Designing a minibinder against gp17 of phage SPP1

A leucine sits amid charged and polar side chains where a helix runs alongside a strand in gp17, the tail completion protein of Bacillus phage SPP1. The starting binder, 67 residues long, laid three strands across this surface. All structures and binding outcomes here were computed, not measured.

Target sequence: MTWKLASRALQKATVENLESYQPLMEMVNQVTESPGKDDPYPYVVIGDQSSTPFETKSSFGENITMDFHVWGGTTRAEAQDISSRVLEALTYKPLMFEGFTFVAKKLVLAQVITDTDGVTKHGIIKVRFTINNN

Starting binder: GLRPQFLFIDKDDDGSIVAIAIYLDDDGNIYRKKLKAPNINDPELQKILEDFGVDEEKVEKLLAQNQ

Predicted structure:
């Protein structure tokens, strides 16, 4: 089993959790991997993944860090709220993906910055998932 | 009991600390606590930091990351 398969399965599971969590979806227009140039704010972008394999005597697994980007919000507080709703969406129900055992999730980074245009708020969220292969 | 899940800490525009703590209760329901603390010494903020095992130095480092 390769970590590319685990990364793809995790991405599908996280997107499903995000899109099914109404407190998040009431605040954003979409969750997407590829926003259009003129798509309306606010939205969540599923960003890059990185993985680090690990082994034990009895198992093989990986730590996968996924990036989530919140674009928009009229205020810093709104962007903070949307960012926290992303974190809630990852928690409120189990991540469901076939062929893997979920072990843990840990927040690596969460912050809100103002984009280079001086106006647009940008939430940056990095979460590390620990997954055991079956 | 409330199980700590995620702690989002940021600085608000007026220099205060925003903390959004996400917990799960024993039934699996989300419990969300949002706090705006004037500084790191705020008693409610200190309780949240204790719940998550985060010390004051870590908070200061996190708040400085956005330069």
């Amino acid at each position: 089993m390769t970590w590319k398969l685990a990364s793809r399965a995790l991405q599908k599971a996280t997107v499903e959790n995000l899109e099914s969590y109404q407190p998040l979806m009431e605040m954003v227009n979409q969750v997407t991997e590829s926003p259009g140039k003129d798509d309306p704010y606010p939205y969540v972008v599923i960003g890059d993944q990185s993985s680090t394999p690990f082994e034990t005597k009895s198992s093989f697994g990986e730590n996968i860090t996924m990036d989530f980007h919140v674009w928009g919000g009229t205020t810093r507080a709104e962007a903070q709220d949307i960012s926290s709703r992303v974190l809630e969406a990852l928690t409120y129900k189990p991540l469901m993906f076939e062929g893997f055992t979920f072990v843990a999730k840990k927040l690596v980074l969460a912050q809100v910055i103002t984009d280079t245009d001086g106006v647009t708020k940008h939430g940056i969220i990095k979460v590390r998932f620990t997954i055991n292969n079956n | 009991g409330l199980r700590p899940q995620f702690l989002f800490i940021d600085k608000d525009d007026d220099g205060s600390i925003v903390a959004i703590a996400i917990y799960l209760d024993d039934d699996g329901n989300i419990y969300r606590k949002k706090l705006k603390a004037p500084n790191i010494n705020d008693p409610e903020l200190q309780k949240i930091l204790e719940d998550f095992g985060v010390d004051e130095e870590k908070v200061e480092k996190l708040l400085a990351q956005n330069q």

Every replacement was made in the binder, on the best design so far, called the current lead.

1. The first round changed arginine 32 to asparagine. On the third strand, the arginine had formed salt bridges with target Asp81 and Glu88, hydrogen-bonded to Ser84 and lain against the like-charged Arg85. The variant was predicted to hold on about as tightly as the starting design, which remained the lead. Asn32 hydrogen-bonded to target Ser84 and Glu88, and relief from repulsion may have offset the lost bridges.

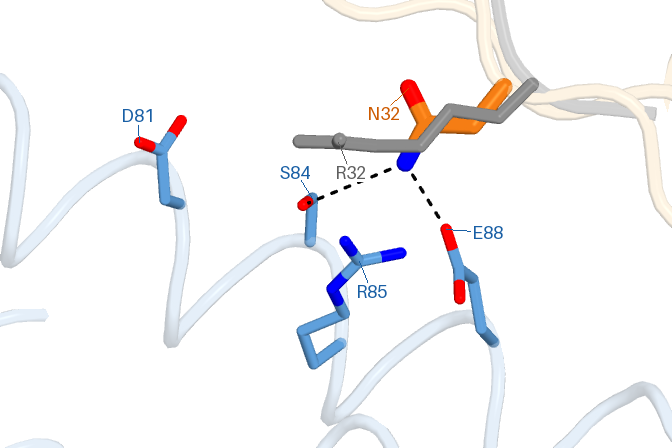
Arginine 32 (old side chain, gray) to asparagine (new, orange), with target Asp81, Ser84, Arg85 and Glu88 in blue. Dashes in these pictures mark polar contacts in a single prediction; some don't hold up in repeat predictions, and the text doesn't count them.

2. Isoleucine 22 to valine shortened a second-strand residue that rested on target Leu87 and Glu88. There was reason to expect weaker binding, so isoleucine stayed. Valine reached Glu88 but no longer Leu87, suggesting that the extra carbon supplied useful hydrophobic packing.

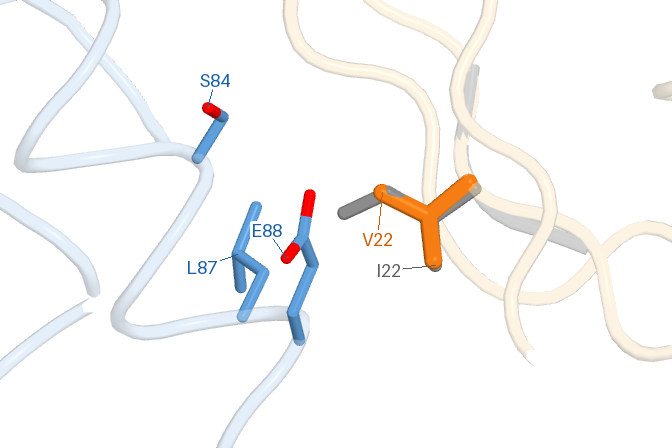
Isoleucine 22 to valine, with target Ser84, Leu87 and Glu88.

3. This round combined asparagine 29 to lysine, lysine 58 to valine, lysine 61 to glutamate and glutamine 65 to leucine. Only Gln65 had reached the target, grazing Gln111. The predicted result was a loss of binding, and the set was dropped. Leu65 met target Leu109, while binder Asn66 traded packing against Gln111 for a backbone hydrogen bond. These shifts did not explain the loss.

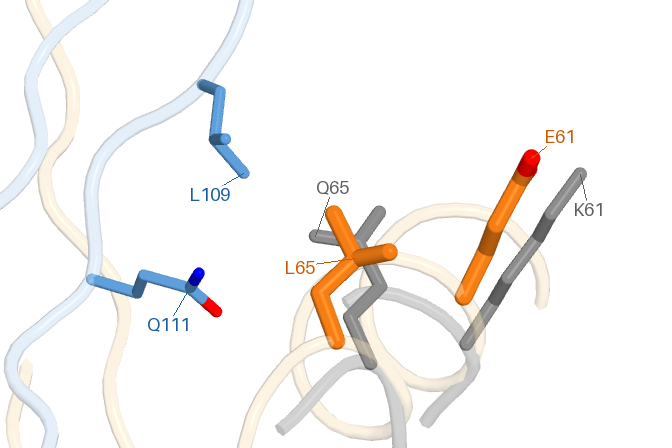
Glutamine 65 to leucine and lysine 61 to glutamate, with target Leu109 and Gln111.

4. Next came glutamine 5 to glutamate, lysine 11 to arginine, valine 54 to lysine and lysine 58 to glutamate. On the first strand, Gln5 had leaned on target Thr91 and Lys11 had made a backbone hydrogen bond to Arg76; the others lacked steady contacts. Predicted binding rose, and this became the lead. Glu5 added a hydrogen bond to target Thr91 and a salt bridge with Lys105. That charge pairing was a plausible cause, though never tested alone.

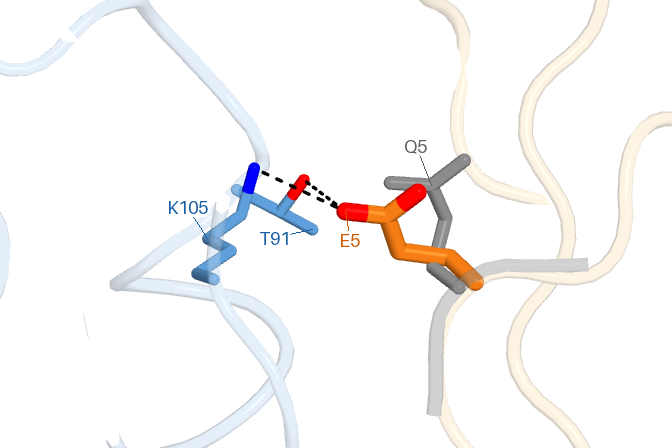
Glutamine 5 to glutamate, with target Thr91 and Lys105.

5. Isoleucine 30 to lysine altered a third-strand residue nestled against target Glu88 and Tyr92. The binder was predicted to hold on far more loosely than the current lead, and isoleucine was retained. The complex could not be modelled reliably. Probably a flexible, charged side chain could not reproduce the compact nonpolar packing against the tyrosine.

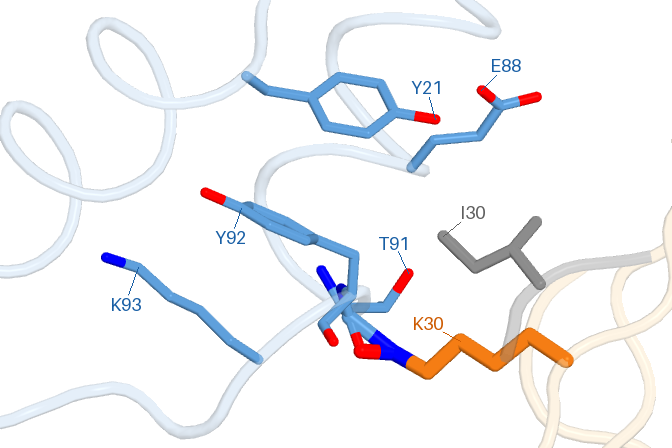
Isoleucine 30 to lysine, with target Tyr21, Glu88, Thr91, Tyr92 and Lys93.

6. Proline 38 to glutamate, in a loop, was paired with valine 59 to alanine, in the second helix. Neither old residue had steadily touched the target. There was reason to expect slightly stronger binding, and both were carried forward. The new residues also stayed off the interface, leaving the gain unexplained.

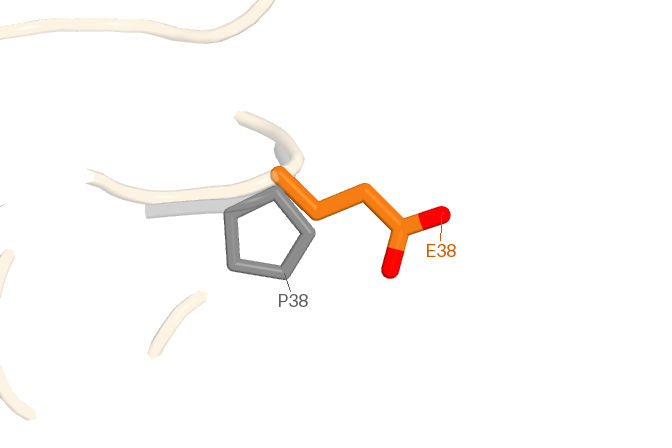
Proline 38 to glutamate, with no target residue near enough to draw.

7. Aspartate 10 to threonine came with arginine 11 to glutamate, glycine 28 to tryptophan and arginine 32 to tyrosine. Asp10 had bonded to target Arg76, Gln80 and the Val112 backbone, and Arg11 to Arg76. Gly28 had brushed target Tyr92, and Arg32 had its original partners. The computed result was a large loss of binding, and all were discarded. No trustworthy arrangement emerged. Disrupting the polar networks of Asp10 and Arg32 may have hurt, as may the tryptophan's bulk.

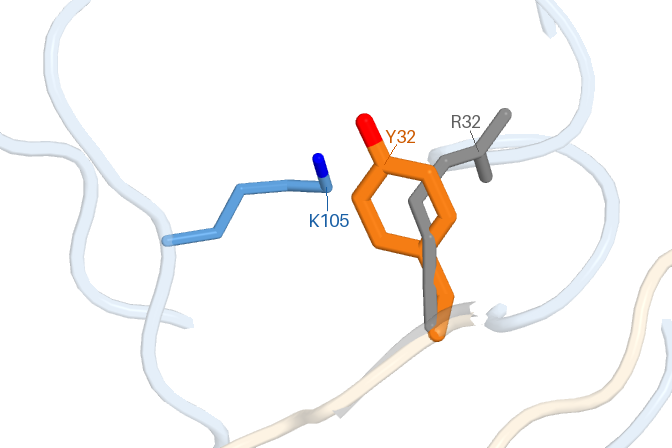
Arginine 32 to tyrosine, with the old binder laid onto the new pose and target Lys105 drawn.

8. Leucine 24 to arginine was tried with lysine 34 to arginine. Leu24 had just reached target Thr91, and Lys34 had paired with Asp81. Predicted binding dropped, leaving the lead unchanged. Arg34 kept the salt bridge, and Arg24 hydrogen-bonded to target Thr91 and lay against Tyr92, but binder Asp10 lost its bond to the Val112 backbone. Perhaps the new contacts did not repay the cost of stripping water from an arginine.

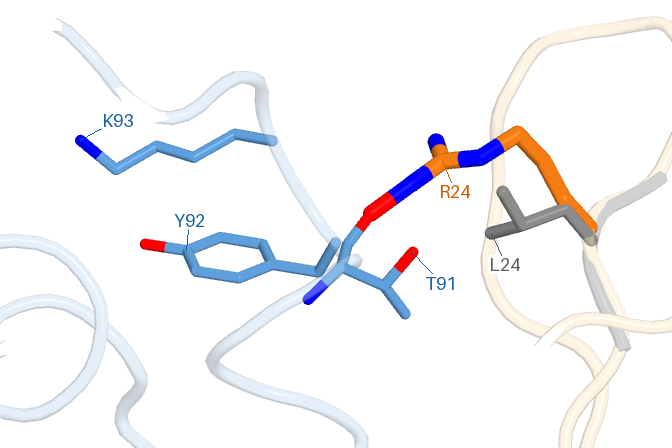
Leucine 24 to arginine, with target Thr91, Tyr92 and Lys93.

9. Phenylalanine 8 to leucine accompanied aspartate 27 to asparagine and leucine 35 to serine. Only Phe8, on the first strand, had steady partners: target Gln80, Ser83, Leu87 and Ala110. The binder was predicted to hold on more tightly than the current lead, and took its place. Leu8 rested on target Ser83 and Ala110, and binder Asn66 gained a backbone hydrogen bond to Gln111. The smaller side chain may have fitted better between helix and strand, although its companions could also have contributed.

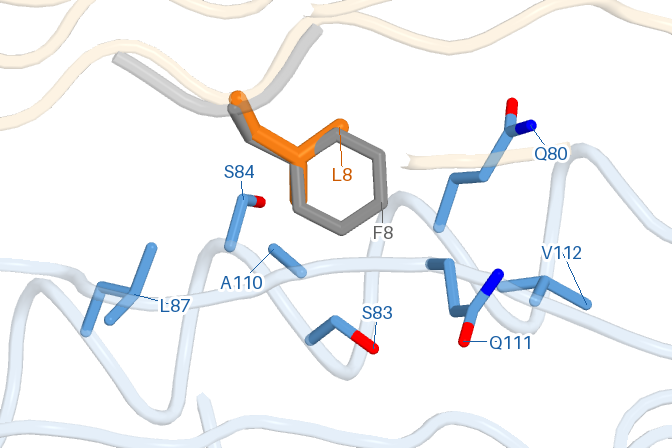
Phenylalanine 8 to leucine, with target residues including Gln80, Ser83, Leu87 and Ala110.

10. This round joined phenylalanine 6 to isoleucine, isoleucine 30 to lysine and arginine 32 to glutamine. Phe6 had covered target Leu87, Thr91, Lys105 and Leu107, Ile30 had touched Glu88 and Tyr92, and Arg32 had engaged Ser84, Arg85 and Glu88. Much weaker binding was expected, and none was kept. The binder's placement was too uncertain to read contacts. Lys30 alone had done similar damage, so the other replacements could not be judged.

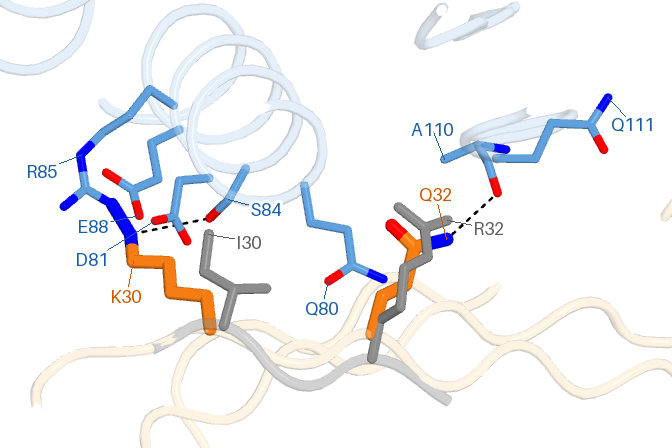
Isoleucine 30 to lysine and arginine 32 to glutamine, with the old binder laid onto the new pose and target residues including Ser84, Arg85 and Glu88.

11. Lysine 33 to serine and asparagine 39 to aspartate changed strand and loop positions without steady target contacts. The predicted result was essentially no change in binding, and the lead stood. Neither new residue engaged the target. Binder Asp13 lost a salt bridge with target Arg76, and binder Val18 left Gln80, apparently at little cost.

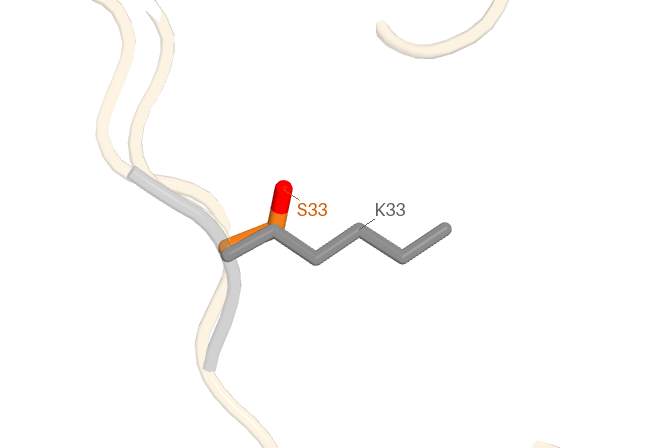
Lysine 33 to serine, with no target residue near enough to draw.

12. Aspartate 10 to histidine, aspartate 12 to lysine, isoleucine 22 to histidine and glutamine 65 to tyrosine came together. Asp10 had hydrogen-bonded to target Gln80 and the Val112 backbone, and Ile22 had sat on Leu87 and Glu88. Asp12 had skimmed target Arg76 and Ala77, and Gln65 the strand around Leu109. Predicted binding dropped steeply, and the set was rejected. With no dependable complex, the cause was uncertain, but a polar ring at position 22, where even valine had hurt, was one suspect.

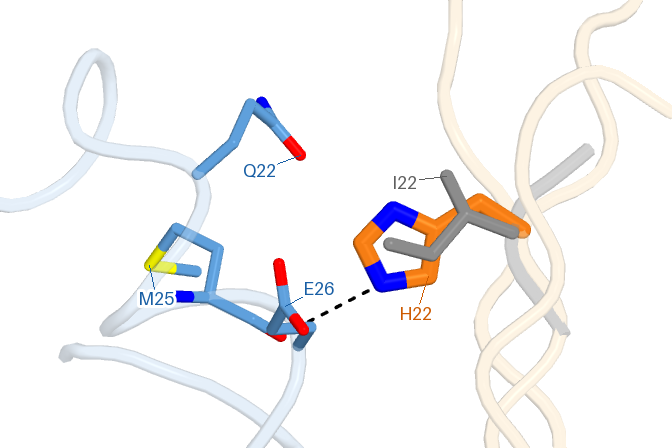
Isoleucine 22 to histidine, with the old binder laid onto the new pose and target Gln22, Met25 and Glu26 drawn.

13. Arginine 32 to glutamate reversed the charge facing target Ser84, Arg85 and Glu88. The binder was predicted to hold on more loosely than the current lead, so arginine stayed. Glu32 kept the Ser84 hydrogen bond and formed a salt bridge with Arg85, but sat close to Glu88. Since neutral asparagine had been tolerated, repulsion between the acids seemed a likelier cause than the missing arginine.

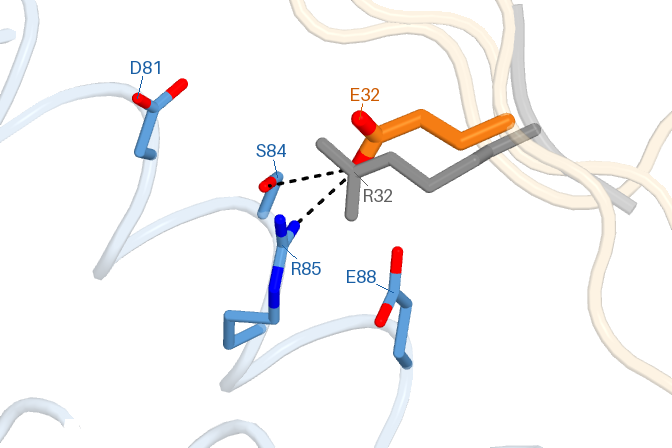
Arginine 32 to glutamate, with target Asp81, Ser84, Arg85 and Glu88.

14. Asparagine 39 to aspartate returned, now with glutamate 50 to serine in the first helix. Neither position had a steady target partner. Binding was expected to be neither stronger nor weaker, and the pair was left behind. Both remained outside the interface, and contact exchanges elsewhere, around target Gln80 and Gln111, seemed to cancel out.

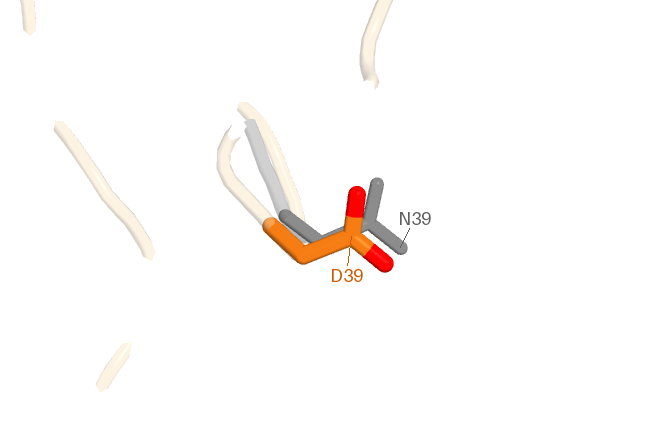
Asparagine 39 to aspartate, with no target residue near enough to draw.

15. Asparagine 66 to leucine changed a residue in the binder's tail that had hydrogen-bonded to the target's Ala110 backbone and had both bonded to and leaned on Gln111. The predicted result was a slight improvement in binding, and it was kept. Leu66 lay against Gln111 without those bonds, while binder Asp10 gained packing against target Gln80 and Gln111. Snugger packing may have outweighed hydrogen bonds that water could also supply.

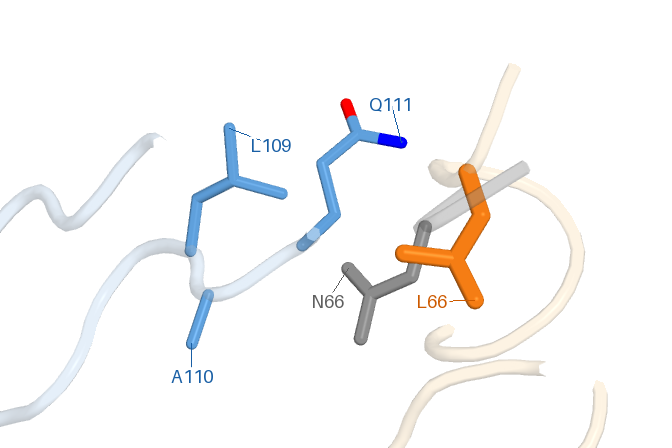
Asparagine 66 to leucine, with target Leu109, Ala110 and Gln111.

That variant was the best overall, with a confidently modelled interface and far better predicted binding than the start. It carried Glu5, Arg11, Lys54 and Glu58 from round 4, Glu38 and Ala59 from round 6, Leu8, Asn27 and Ser35 from round 9, and Leu66 from round 15.

Final binder: GLRPEFLLIDRDDDGSIVAIAIYLDDNGNIYRKKSKAENINDPELQKILEDFGKDEEEAEKLLAQLQ

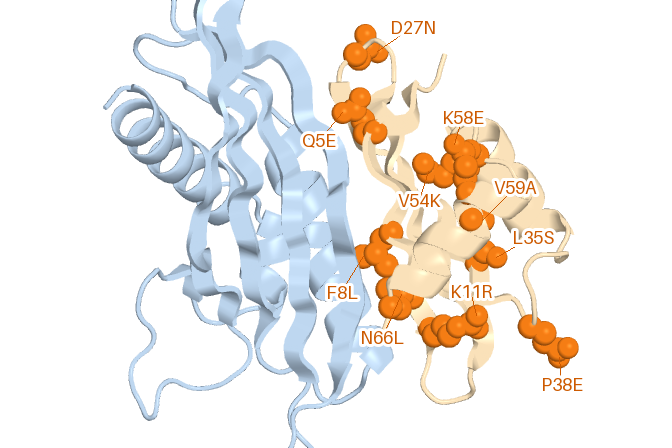
The final complex, with the target pale blue, the binder pale orange and side chains that differ from the start as orange spheres.

The predictions favored a hydrophobic core around target Leu87, supplied by binder Phe6, Leu8 and Ile22, with Val18 and Ile20 near target Gln80 and Ile30 against Tyr92. Single replacements supported isoleucine at 22 and 30 most directly, whereas leucine at 8 was favored only within a group. At the edge, leucine at 66 was slightly preferred against target Gln111.

Around that core, the favored design matched the target's polar groups: binder Glu5 with Lys105, Asp10 with Gln80 and the Val112 backbone, Asp13 with Arg76, and Lys34 with Asp81. Binder position 32 accepted arginine or asparagine opposite target Ser84 and Glu88. The predictions argued against an acid there, a shorter side chain at 22 or lysine at 30. Less certainly, because those changes came in groups, they also argued against replacing Asp10 or placing arginines at 24 and 34.